# Antibody Fv substitutions against a bacterial cysteine-rich small domain-containing protein

Target, a cysteine-rich small domain-containing protein from Bacteria: MGYETWVQEHATAHKKIIDKLLQQGYDKEQIIDYFDFENMKEKESDFCPLYAKNKKCHDMEELNCYLCSCPNFRFNDKGIKKIDNKTQFSYCSIESKDGRQGIYGEKIHQDCSGCTVPHHRAYVQKHFDLDWAKIMQVCKV

Starting Fv, with heavy (HC) and light (LC) chains each numbered sequentially: VH: EVQLQQSGPELEKPGASVKISCMASGYLFDDDTINWVKQSNGKSLEWIGNIFLLKNIIRYNQKFKDKATLTVDKSSSTAYMQLKSLTSEDSAVYYCARSNHYTSGGGVLDYWGQGTSVTVSS VL: DIVMTQSPATLSVTPGDRVSLSCRASQSVGRYLHWYQQKSHESPRLLIKYATESVIPSRFSGSGSGSDFTLSINSVEPEDVGVYYCQNSVDGVLTFGSGTKLEIK

The two are predicted to dock like this:
């Protein structure tokens, strides 16, 4: 599955949850708290495949799932550019020190497995919009 | 600057209806939630309900769902509350108050109108 | 329905006193608890949101979570006279406490 297809499916799932919470009268802070890993695993088991395994995607005591895949992620499923005879498909727009450019055969992908930036509650508060897809618009290059 | 300007005092007879306006200025009106609050005896505060403008979601306190009707005219940036079948129990000061998902939080009332006094003669 | 109980109902103080106003919820409201001040002949004014987040300069602070909350004024001034309300917003229902009237002796 290409990353763009995943983004479209994730946007739909995210919006469905947001519409439900707004109907229940949730405010911004309650919406952010709802997307905490423990609550999402219990209430929204289909939102992330790791929930069924009781696994966090990152080693954090408190992990927020609102900005899952990170607004600093940049991608193009057709490739961005060639680097040393390999094709780069993604990178981090802020070059986070906890991320790296992973090499997978002839492909280069951004490896964010060590980076927790979008999962901190304070980060989510600062970059909040009700529309996840709007936040992620800049990600496709 | 955010401003909420309410309509003036009302004196009504039992059984009548009244419609209170709340005009917003100094900000973008379309993603606000406008709340209505009753203050009785100069102290007791009760939330009546609200309307979330972006999604057109109207919520009522169960106590007021058969008393109050909330509407909005987006073109004039004005919210309205109509109270029907007035009794002396409806004599109070009524406030409109704003909340916003992007600034204050949807359940946090960061700006208030000046209040509208409703007096129902016995 | 969540009941918000404030105590004391009236608090008489001397300027410069450090005071605490109590708000108790009948069930947990987490941190979705806000404080307002209403001076005579004025609309309520937001002081604290989400239990501890100050909106107004430093003399007012909030603490607590769950069902027990405190608004503290570290040095009361004459302009602080008024009624103080707590309000919760759990599940999109807004419920106010009964209020604490602050007076100067």
């Amino acid at each position: 599955m290409g990353y763009e297809t995943w983004v479209q499916e994730h946007a739909t799932a995210h919006k469905k949850i947001i519409d439900k919470l707004l109907q229940q009268g949730y405010d911004k802070e309650q919406i952010i708290d709802y997307f905490d890993f423990e609550n999402m695993k219990e209430k929204e088991s289909d939102f992330c495949p790791l929930y069924a395994k009781n696994k966090k995607c990152h080693d954090m005591e408190e992990l927020n799932c609102y900005l899952c895949s990170c607004p600093n992620f940049r991608f193009n499923d057709k490739g961005i550019k060639k680097i040393d005879n390999k094709t780069q498909f993604s990178y981090c727009s802020i070059e986070s020190k906890d991320g790296r450019q992973g090499i997978y055969g002839e492909k280069i992908h951004q490896d964010c497995s060590g980076c927790t930036v979008p999962h901190h509650r304070a980060y989510v508060q600062k970059h909040f919009d009700l529309d996840w897809a709007k936040i992620m618009q800049v990600c496709k290059v | 600057e955010v401003q909420l300007q309410q309509s003036g005092p009302e004196l009504e007879k039992p059984g009548a209806s009244v419609k209170i306006s709340c005009m917003a200025s100094g900000y973008l009106f379309d993603d606000d939630t406008i709340n209505w609050v009753k203050q009785s005896n100069g102290k007791s505060l009760e939330w009546i309900g609200n309307i979330f403008l972006l999604k057109n979601i109207i919520r009522y306190n169960q106590k007021f769902k058969d008393k109050a009707t909330l509407t909005v005219d987006k073109s004039s940036s004005t919210a309205y509350m109509q109270l029907k079948s007035l009794t002396s129990e409806d004599s109070a000061v009524y406030y409109c108050a704003r909340s916003n998902h992007y600034t204050s939080g949807g359940g946090v009332l960061d700006y208030w109108g000046q209040g509208t006094s409703v007096t129902v003669s016995s | 329905d969540i009941v918000m109980t404030q105590s004391p109902a009236t608090l008489s103080v001397t300027p410069g006193d450090r005071v605490s106003l109590s708000c108790r919820a009948s069930q947990s409201v987490g941190r979705y608890l806000h404080w307002y001040q209403q001076k005579s002949h004025e609309s309520p004014r937001l002081l604290i949101k989400y239990a501890t987040e100050s909106v107004i300069p430093s003399r007012f602070s909030g603490s607590g979570s769950g069902s027990d909350f405190t608004l503290s004024i570290n040095s009361v001034e004459p302009e602080d006279v008024g009624v103080y309300y707590c309000q919760n917003s759990v599940d999109g229902v807004l419920t106010f406490g009964s209020g604490t009237k602050l007076e100067i002796k």

All structures and binding effects described here come from a predictive model, and none from laboratory measurement.

## CDR-H2 and CDR-L3

The first mutant combines HC p.Lys55Arg and HC p.Arg59Thr. HC Lys55 forms a salt bridge with target Asp19 and rests against Leu22, near the like-charged Lys15. HC Arg59 hydrogen-bonds to the backbone of target Gln23 and contacts Gly25. Computed binding goes down, and the starting design remains the running best. The model cannot place this mutant reliably, although threonine plausibly lacks arginine's reach.

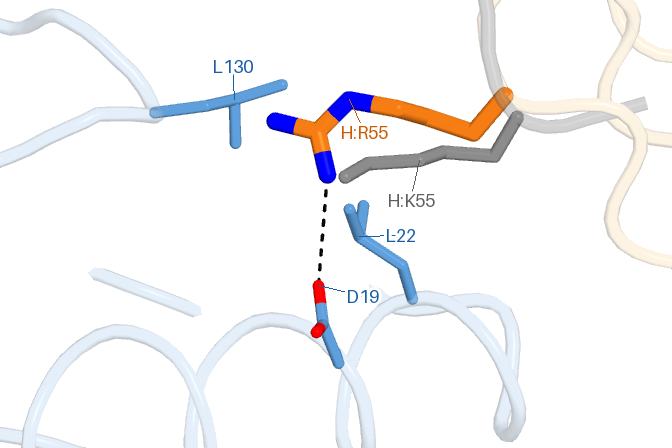
HC p.Lys55Arg with target Asp19, Leu22 and Leu130; close-ups show the old side chain in gray, the new one in orange and target residues in blue. The close-ups each come from a single predicted structure, whose polar contacts are dashed; the discussion ignores those that don't recur across predictions.

HC p.Leu54Trp and LC p.Gly92Gln alter residues that only graze the target, the leucine at Leu130 and the glycine at Gln24 and Gly25. The pair is predicted to be damaging and is dropped. No dependable binding geometry emerges, so crowding by the larger side chains is only a conjecture.

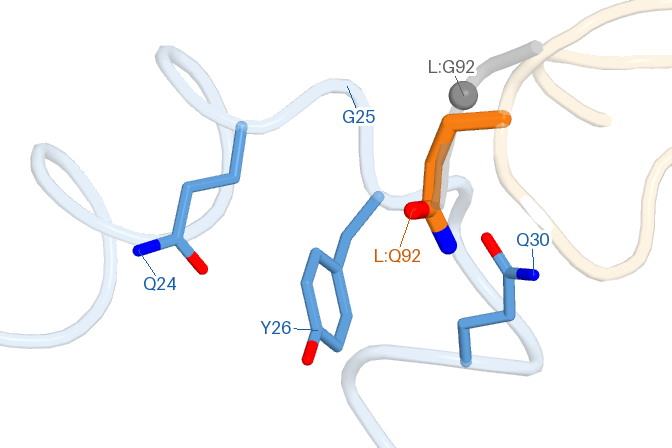
LC p.Gly92Gln with target Gln24, Gly25, Tyr26 and Gln30.

HC p.Phe52Ser replaces a ring lying against target Leu22, while LC p.Asp91Ser replaces an acid in marginal contact with target Gln24, Gly25, Tyr26 and Gln30. This mutant underperforms in silico. Its placement is uncertain, but a small polar serine would be expected to cover a leucine poorly.

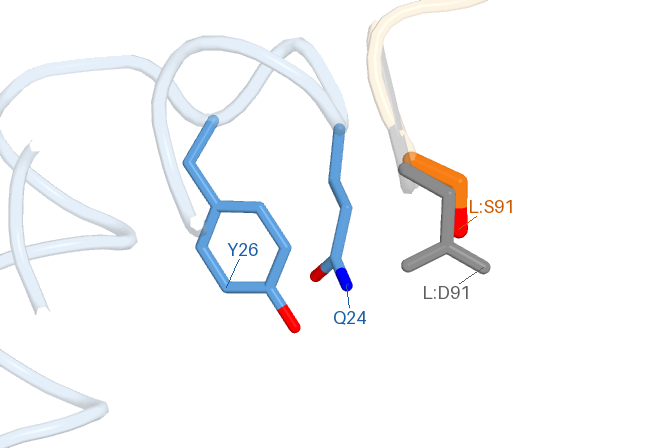
LC p.Asp91Ser with target Gln24 and Tyr26.

HC p.Phe52Leu and HC p.Arg59Ser revisit the ring on target Leu22 and the arginine at target Gln23 and Gly25. The result is a predicted loss, leaving the starting design in place. Keeping HC position 52 hydrophobic is not enough in this pairing, and without a trustworthy model of the complex the cause stays open.

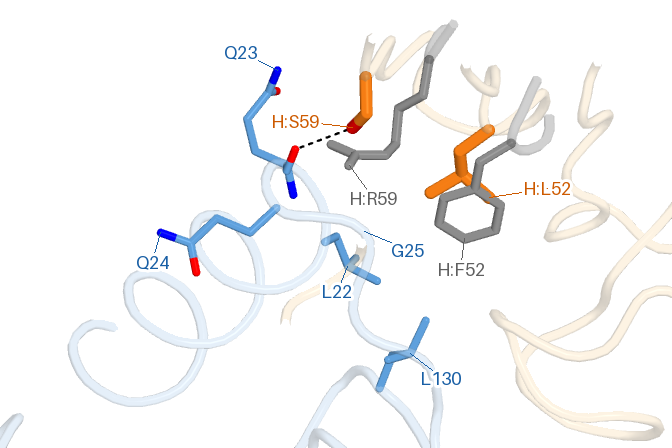
HC p.Arg59Ser and HC p.Phe52Leu with target Leu22, Gln23, Gln24, Gly25 and Leu130.

## CDR-H3 and the light-chain loops

HC p.His101Phe is paired with LC p.Tyr32Phe. The histidine contacts only target Asp27, whereas the tyrosine lies along target Glu29 and Gln30 and hydrogen-bonds to Asp33. Computed binding goes up sharply, and both substitutions enter the running best.

HC Phe101 now nestles among target Leu22, Asp27, Lys28, Ile31, Phe128 and Leu130. LC Phe32 keeps the Glu29 and Gln30 contacts but has no hydroxyl for Asp33. The salt bridge from HC Lys55 to target Asp19 and a backbone hydrogen bond from HC Gly107 to target Asp27 also disappear. Burying a nonpolar ring in this largely hydrophobic pocket probably outweighs those losses, though neither substitution is tested alone.

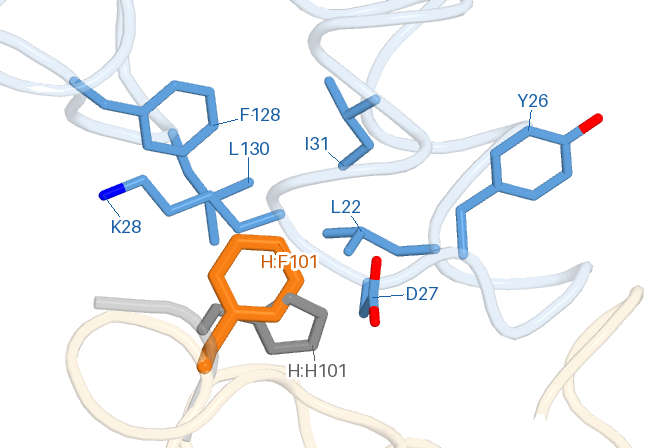
HC p.His101Phe with target Leu22, Tyr26, Asp27, Lys28, Ile31, Phe128 and Leu130.

LC p.Ser89Asn and LC p.Val90Leu change neighbours at target Gln30, which the serine engages through a backbone hydrogen bond and the valine merely brushes. The pair is predicted to be advantageous and is carried forward. LC Asn89 retains that bond and adds one to target Asp27, while LC Leu90 stays peripheral. A backbone-to-backbone bond also forms between HC Gly105 and target Lys28. The longer reach of the asparagine amide may help, but the leucine's share is unresolved.

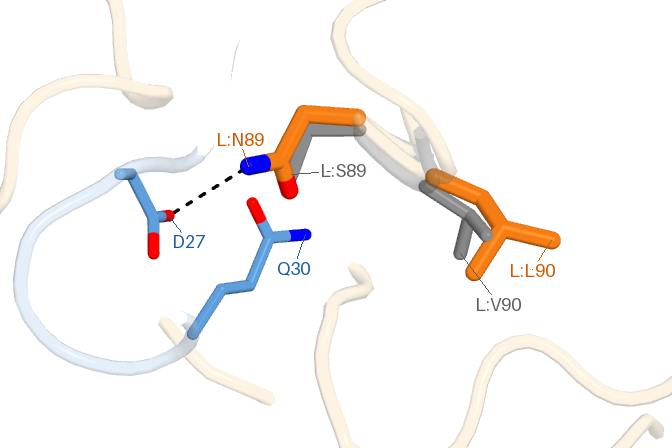
LC p.Ser89Asn and LC p.Val90Leu with target Asp27 and Gln30.

The next mutant carries HC p.Arg59His and LC p.Phe32Arg. HC Arg59 bonds to the target Gln23 backbone and now covers Gln24 and Gly25, and LC Phe32 lies on target Glu29 and Gln30. By the model, this mutant is less likely to bind, and it is set aside.

HC His59 keeps the hydrogen bond but not the other contacts. LC Arg32 pairs with target Asp27 and still meets Gln30, and LC Gly92 gains a backbone bond to target Gly25. However, LC Arg31 loses its salt bridges to target Glu29 and Asp33, and the HC Gly105 bond breaks. The new ion pair apparently does not repay these losses.

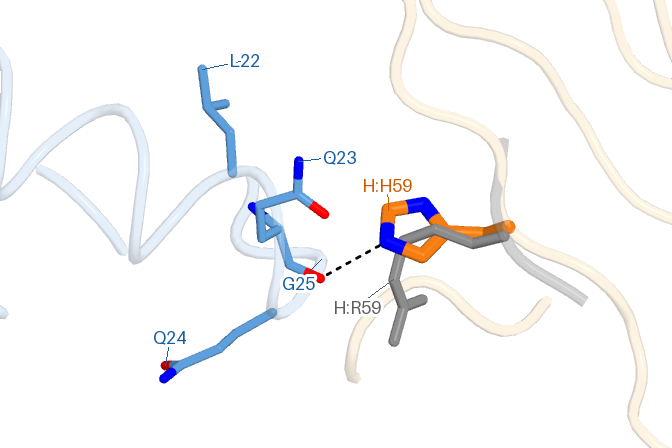
HC p.Arg59His with target Leu22, Gln23, Gln24 and Gly25.

LC p.Phe32Tyr restores the original ring beside target Glu29 and Gln30. It comes with LC p.Tyr50Arg, replacing a tyrosine that hydrogen-bonds to target Asp27 and contacts Glu29. The outcome is a predicted gain, and this mutant becomes the running best.

LC Tyr32 hydrogen-bonds to target Asp33 and the Glu29 backbone while resting on Gln30, but LC Arg50 finds no persistent partner. HC Phe101 gains a backbone-to-backbone bond with target Lys28, HC Tyr102 leaves target Asp129 and meets Lys28, and HC Gly106 bonds through its backbone to target Asp27. HC Phe52 draws away from target Leu22 and Leu130. The restored hydroxyl and reseated CDR-H3 may explain the gain; any benefit from the arginine is probably indirect.

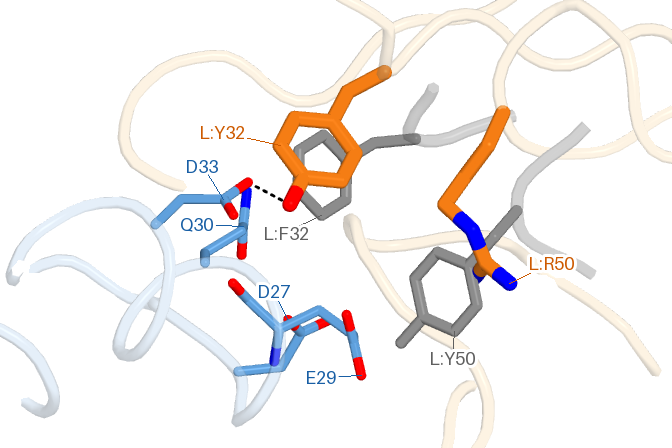
LC p.Phe32Tyr and LC p.Tyr50Arg with target Asp27, Glu29, Gln30 and Asp33.

## The heavy-chain face around target Leu22

HC p.Phe101Met replaces the pocket ring, and HC p.Gly105Asp replaces a glycine that skims target Asp27 and Glu29. Computed binding goes down, so neither is kept. HC Met101 retains target Leu22, Asp27, Leu130 and the Lys28 backbone bond, but loses its packing with Lys28, Ile31 and Phe128. HC Asp105 presses against the like-charged target Glu29. Incomplete pocket filling and charge repulsion could both contribute.

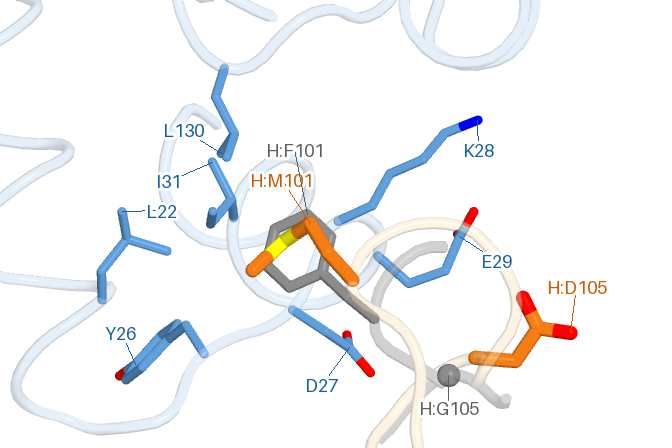
HC p.Phe101Met and HC p.Gly105Asp with target Leu22, Tyr26, Asp27, Lys28, Glu29, Ile31 and Leu130.

HC p.Phe52Trp and HC p.Ile57Pro follow. The phenylalanine now makes only glancing contact with target Leu22, while the isoleucine sits against Leu22 and Gln23. The mutant underperforms the running best in silico. HC Trp52 does reach target Leu22, but HC Pro57 hardly meets it and leaves Gln23. The larger ring seemingly cannot offset this, and proline may also constrain the loop.

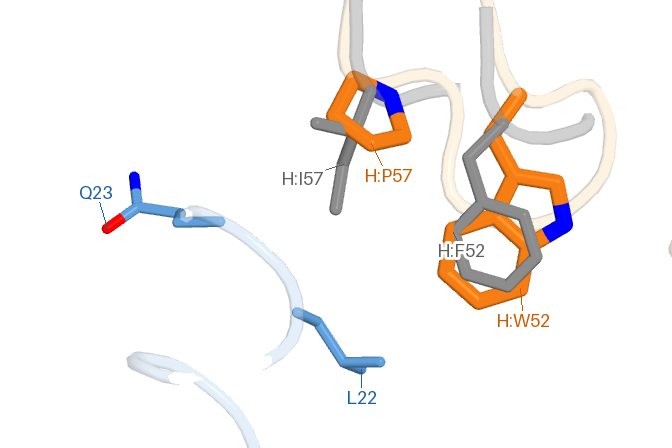
HC p.Ile57Pro and HC p.Phe52Trp with target Leu22 and Gln23.

HC p.Ile57Leu and HC p.Phe101Leu put leucine in place of both the isoleucine on target Leu22 and Gln23 and the pocket ring. A large predicted loss follows, and the running best stands. HC Leu57 preserves both contacts, whereas HC Leu101 gives up target Leu22, Ile31, Phe128 and the Lys28 backbone bond. Backbone bonds from HC Gly107 to target Asp27 and LC Gly92 to target Gln24 vanish, although HC Lys55 regains its salt bridge. An underfilled pocket is the likelier cause, suggesting that hydrophobicity alone is insufficient.

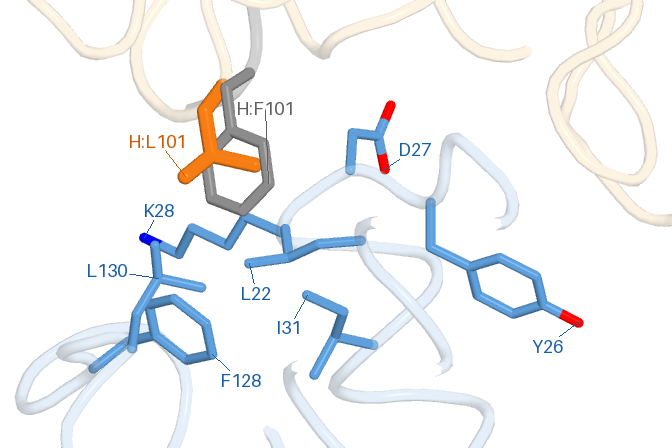
HC p.Phe101Leu with target Leu22, Tyr26, Asp27, Lys28, Ile31, Phe128 and Leu130.

HC p.Phe101Lys changes the same ring, together with LC p.Asp91Tyr at an aspartate now hydrogen-bonded to target Tyr26. The combination is predicted to be severely damaging and is discarded. HC Lys101 makes no lasting contact, and HC Tyr102 loses target Lys28 and Phe128. LC Tyr91 trades the hydrogen bond for packing against target Tyr26 and Gln30. The cost of burying a charge among nonpolar residues may keep the lysine out of the pocket.

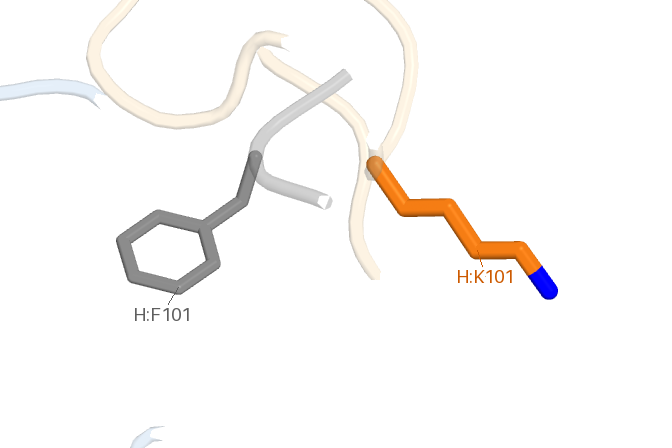
HC p.Phe101Lys with the previous binder superposed on the new pose, where no target residue is near enough to be drawn.

HC p.Phe101Ala swaps the pocket ring for a methyl group, and LC p.Asn89Ser reverts a residue that by now only brushes target Gln30. The model rates this mutant far less likely to bind, and it is not retained. No reliable complex is obtained, but alanine would presumably leave the pocket mostly empty.

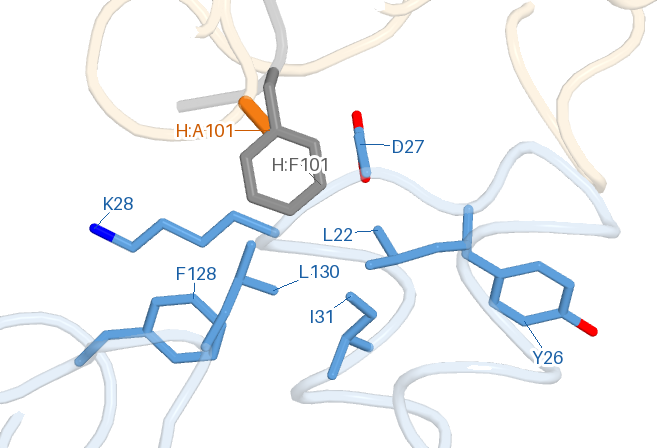
HC p.Phe101Ala with target Leu22, Tyr26, Asp27, Lys28, Ile31, Phe128 and Leu130.

HC p.Ile57Thr and HC p.Arg59Gly alter the two side chains that span target Leu22 to Gly25. Computed binding goes down steeply, leaving the running best unchanged. HC Thr57 scarcely reaches target Leu22 and Gln23, and HC Gly59 holds no stable contact. HC Phe101 and HC Gly107 also lose their backbone bonds to the target. Stripping this CDR-H2 edge appears to loosen CDR-H3 as well.

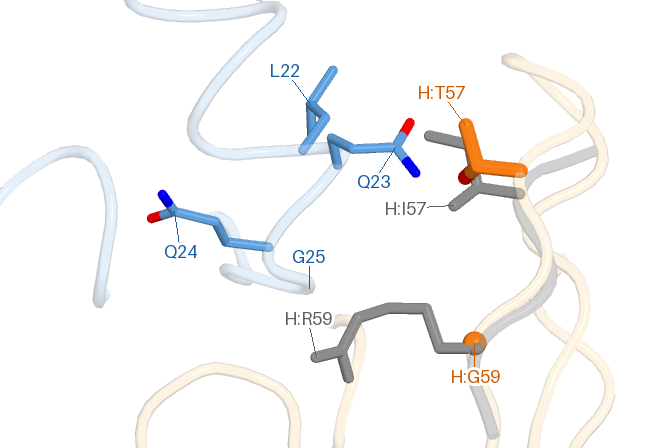
HC p.Arg59Gly and HC p.Ile57Thr with target Leu22, Gln23, Gln24 and Gly25.

HC p.Arg59Asn replaces the arginine along target Gln23 to Gly25, and HC p.Gly105Arg replaces the glycine near target Asp27 and Glu29. This mutant underperforms in silico and is dropped. HC Asn59 keeps the bond to the target Gln23 backbone but loses Gln24 and Gly25. Both HC Arg105 and LC Arg50 form salt bridges with target Glu29, which apparently fail to compensate for the lost packing or for the loss of glycine's flexibility.

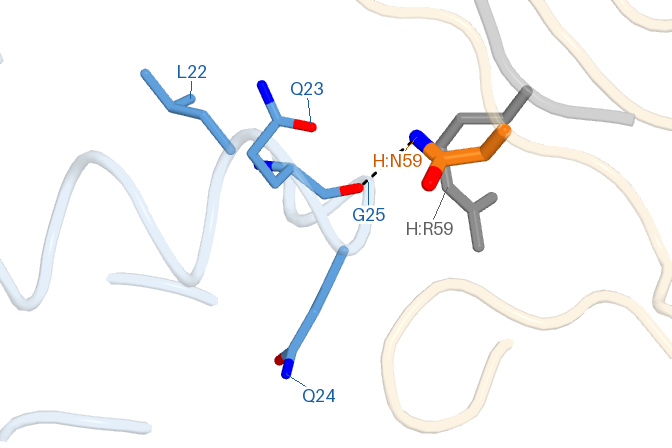
HC p.Arg59Asn with target Leu22, Gln23, Gln24 and Gly25.

## The interface as a whole

The best design overall carries HC p.His101Phe, LC p.Tyr50Arg, LC p.Ser89Asn and LC p.Val90Leu, with LC Tyr32 restored. It far outperforms the starting design in silico, and its interface is modelled with confidence.

Final sequence: VH: EVQLQQSGPELEKPGASVKISCMASGYLFDDDTINWVKQSNGKSLEWIGNIFLLKNIIRYNQKFKDKATLTVDKSSSTAYMQLKSLTSEDSAVYYCARSNFYTSGGGVLDYWGQGTSVTVSS VL: DIVMTQSPATLSVTPGDRVSLSCRASQSVGRYLHWYQQKSHESPRLLIKRATESVIPSRFSGSGSGSDFTLSINSVEPEDVGVYYCQNNLDGVLTFGSGTKLEIK

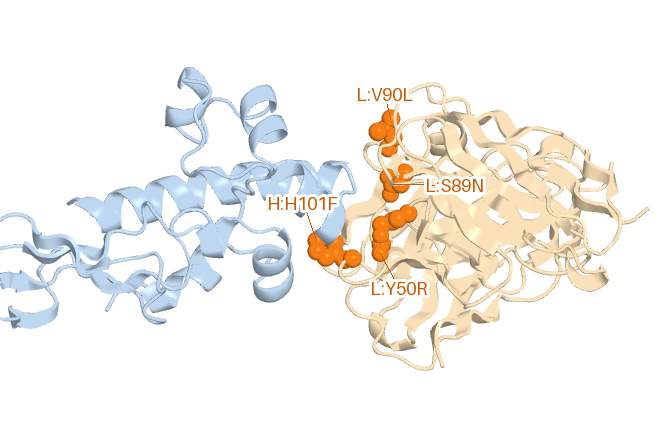
The whole final complex, with the target in pale blue, the binder in pale orange and side chains that differ from the start as orange spheres.

The predictions favor phenylalanine at HC position 101, filling the pocket lined by target Leu22, Lys28, Ile31, Phe128 and Leu130, with HC Tyr102 alongside. They also favor a sizeable hydrophobic residue such as HC Ile57 on target Leu22 and Gln23, and a long hydrogen-bond donor, HC Arg59, across target Gln23 to Gly25.

On the acidic face, the preferred arrangement has LC Arg31 pairing with target Glu29 and Asp33, and LC Tyr32 supplying both a ring and a hydroxyl. The backbones of HC Gly106 and Gly107 bond to target Asp27, while LC Asp91 and LC Gly92 hold target Tyr26 and Gln24.

Because substitutions come in pairs, the warnings are inferences. The predictions disfavor aliphatic or charged residues at HC position 101, shorter side chains at HC positions 57 and 59, an acid beside target Glu29, and new salt bridges that come at the expense of existing packing.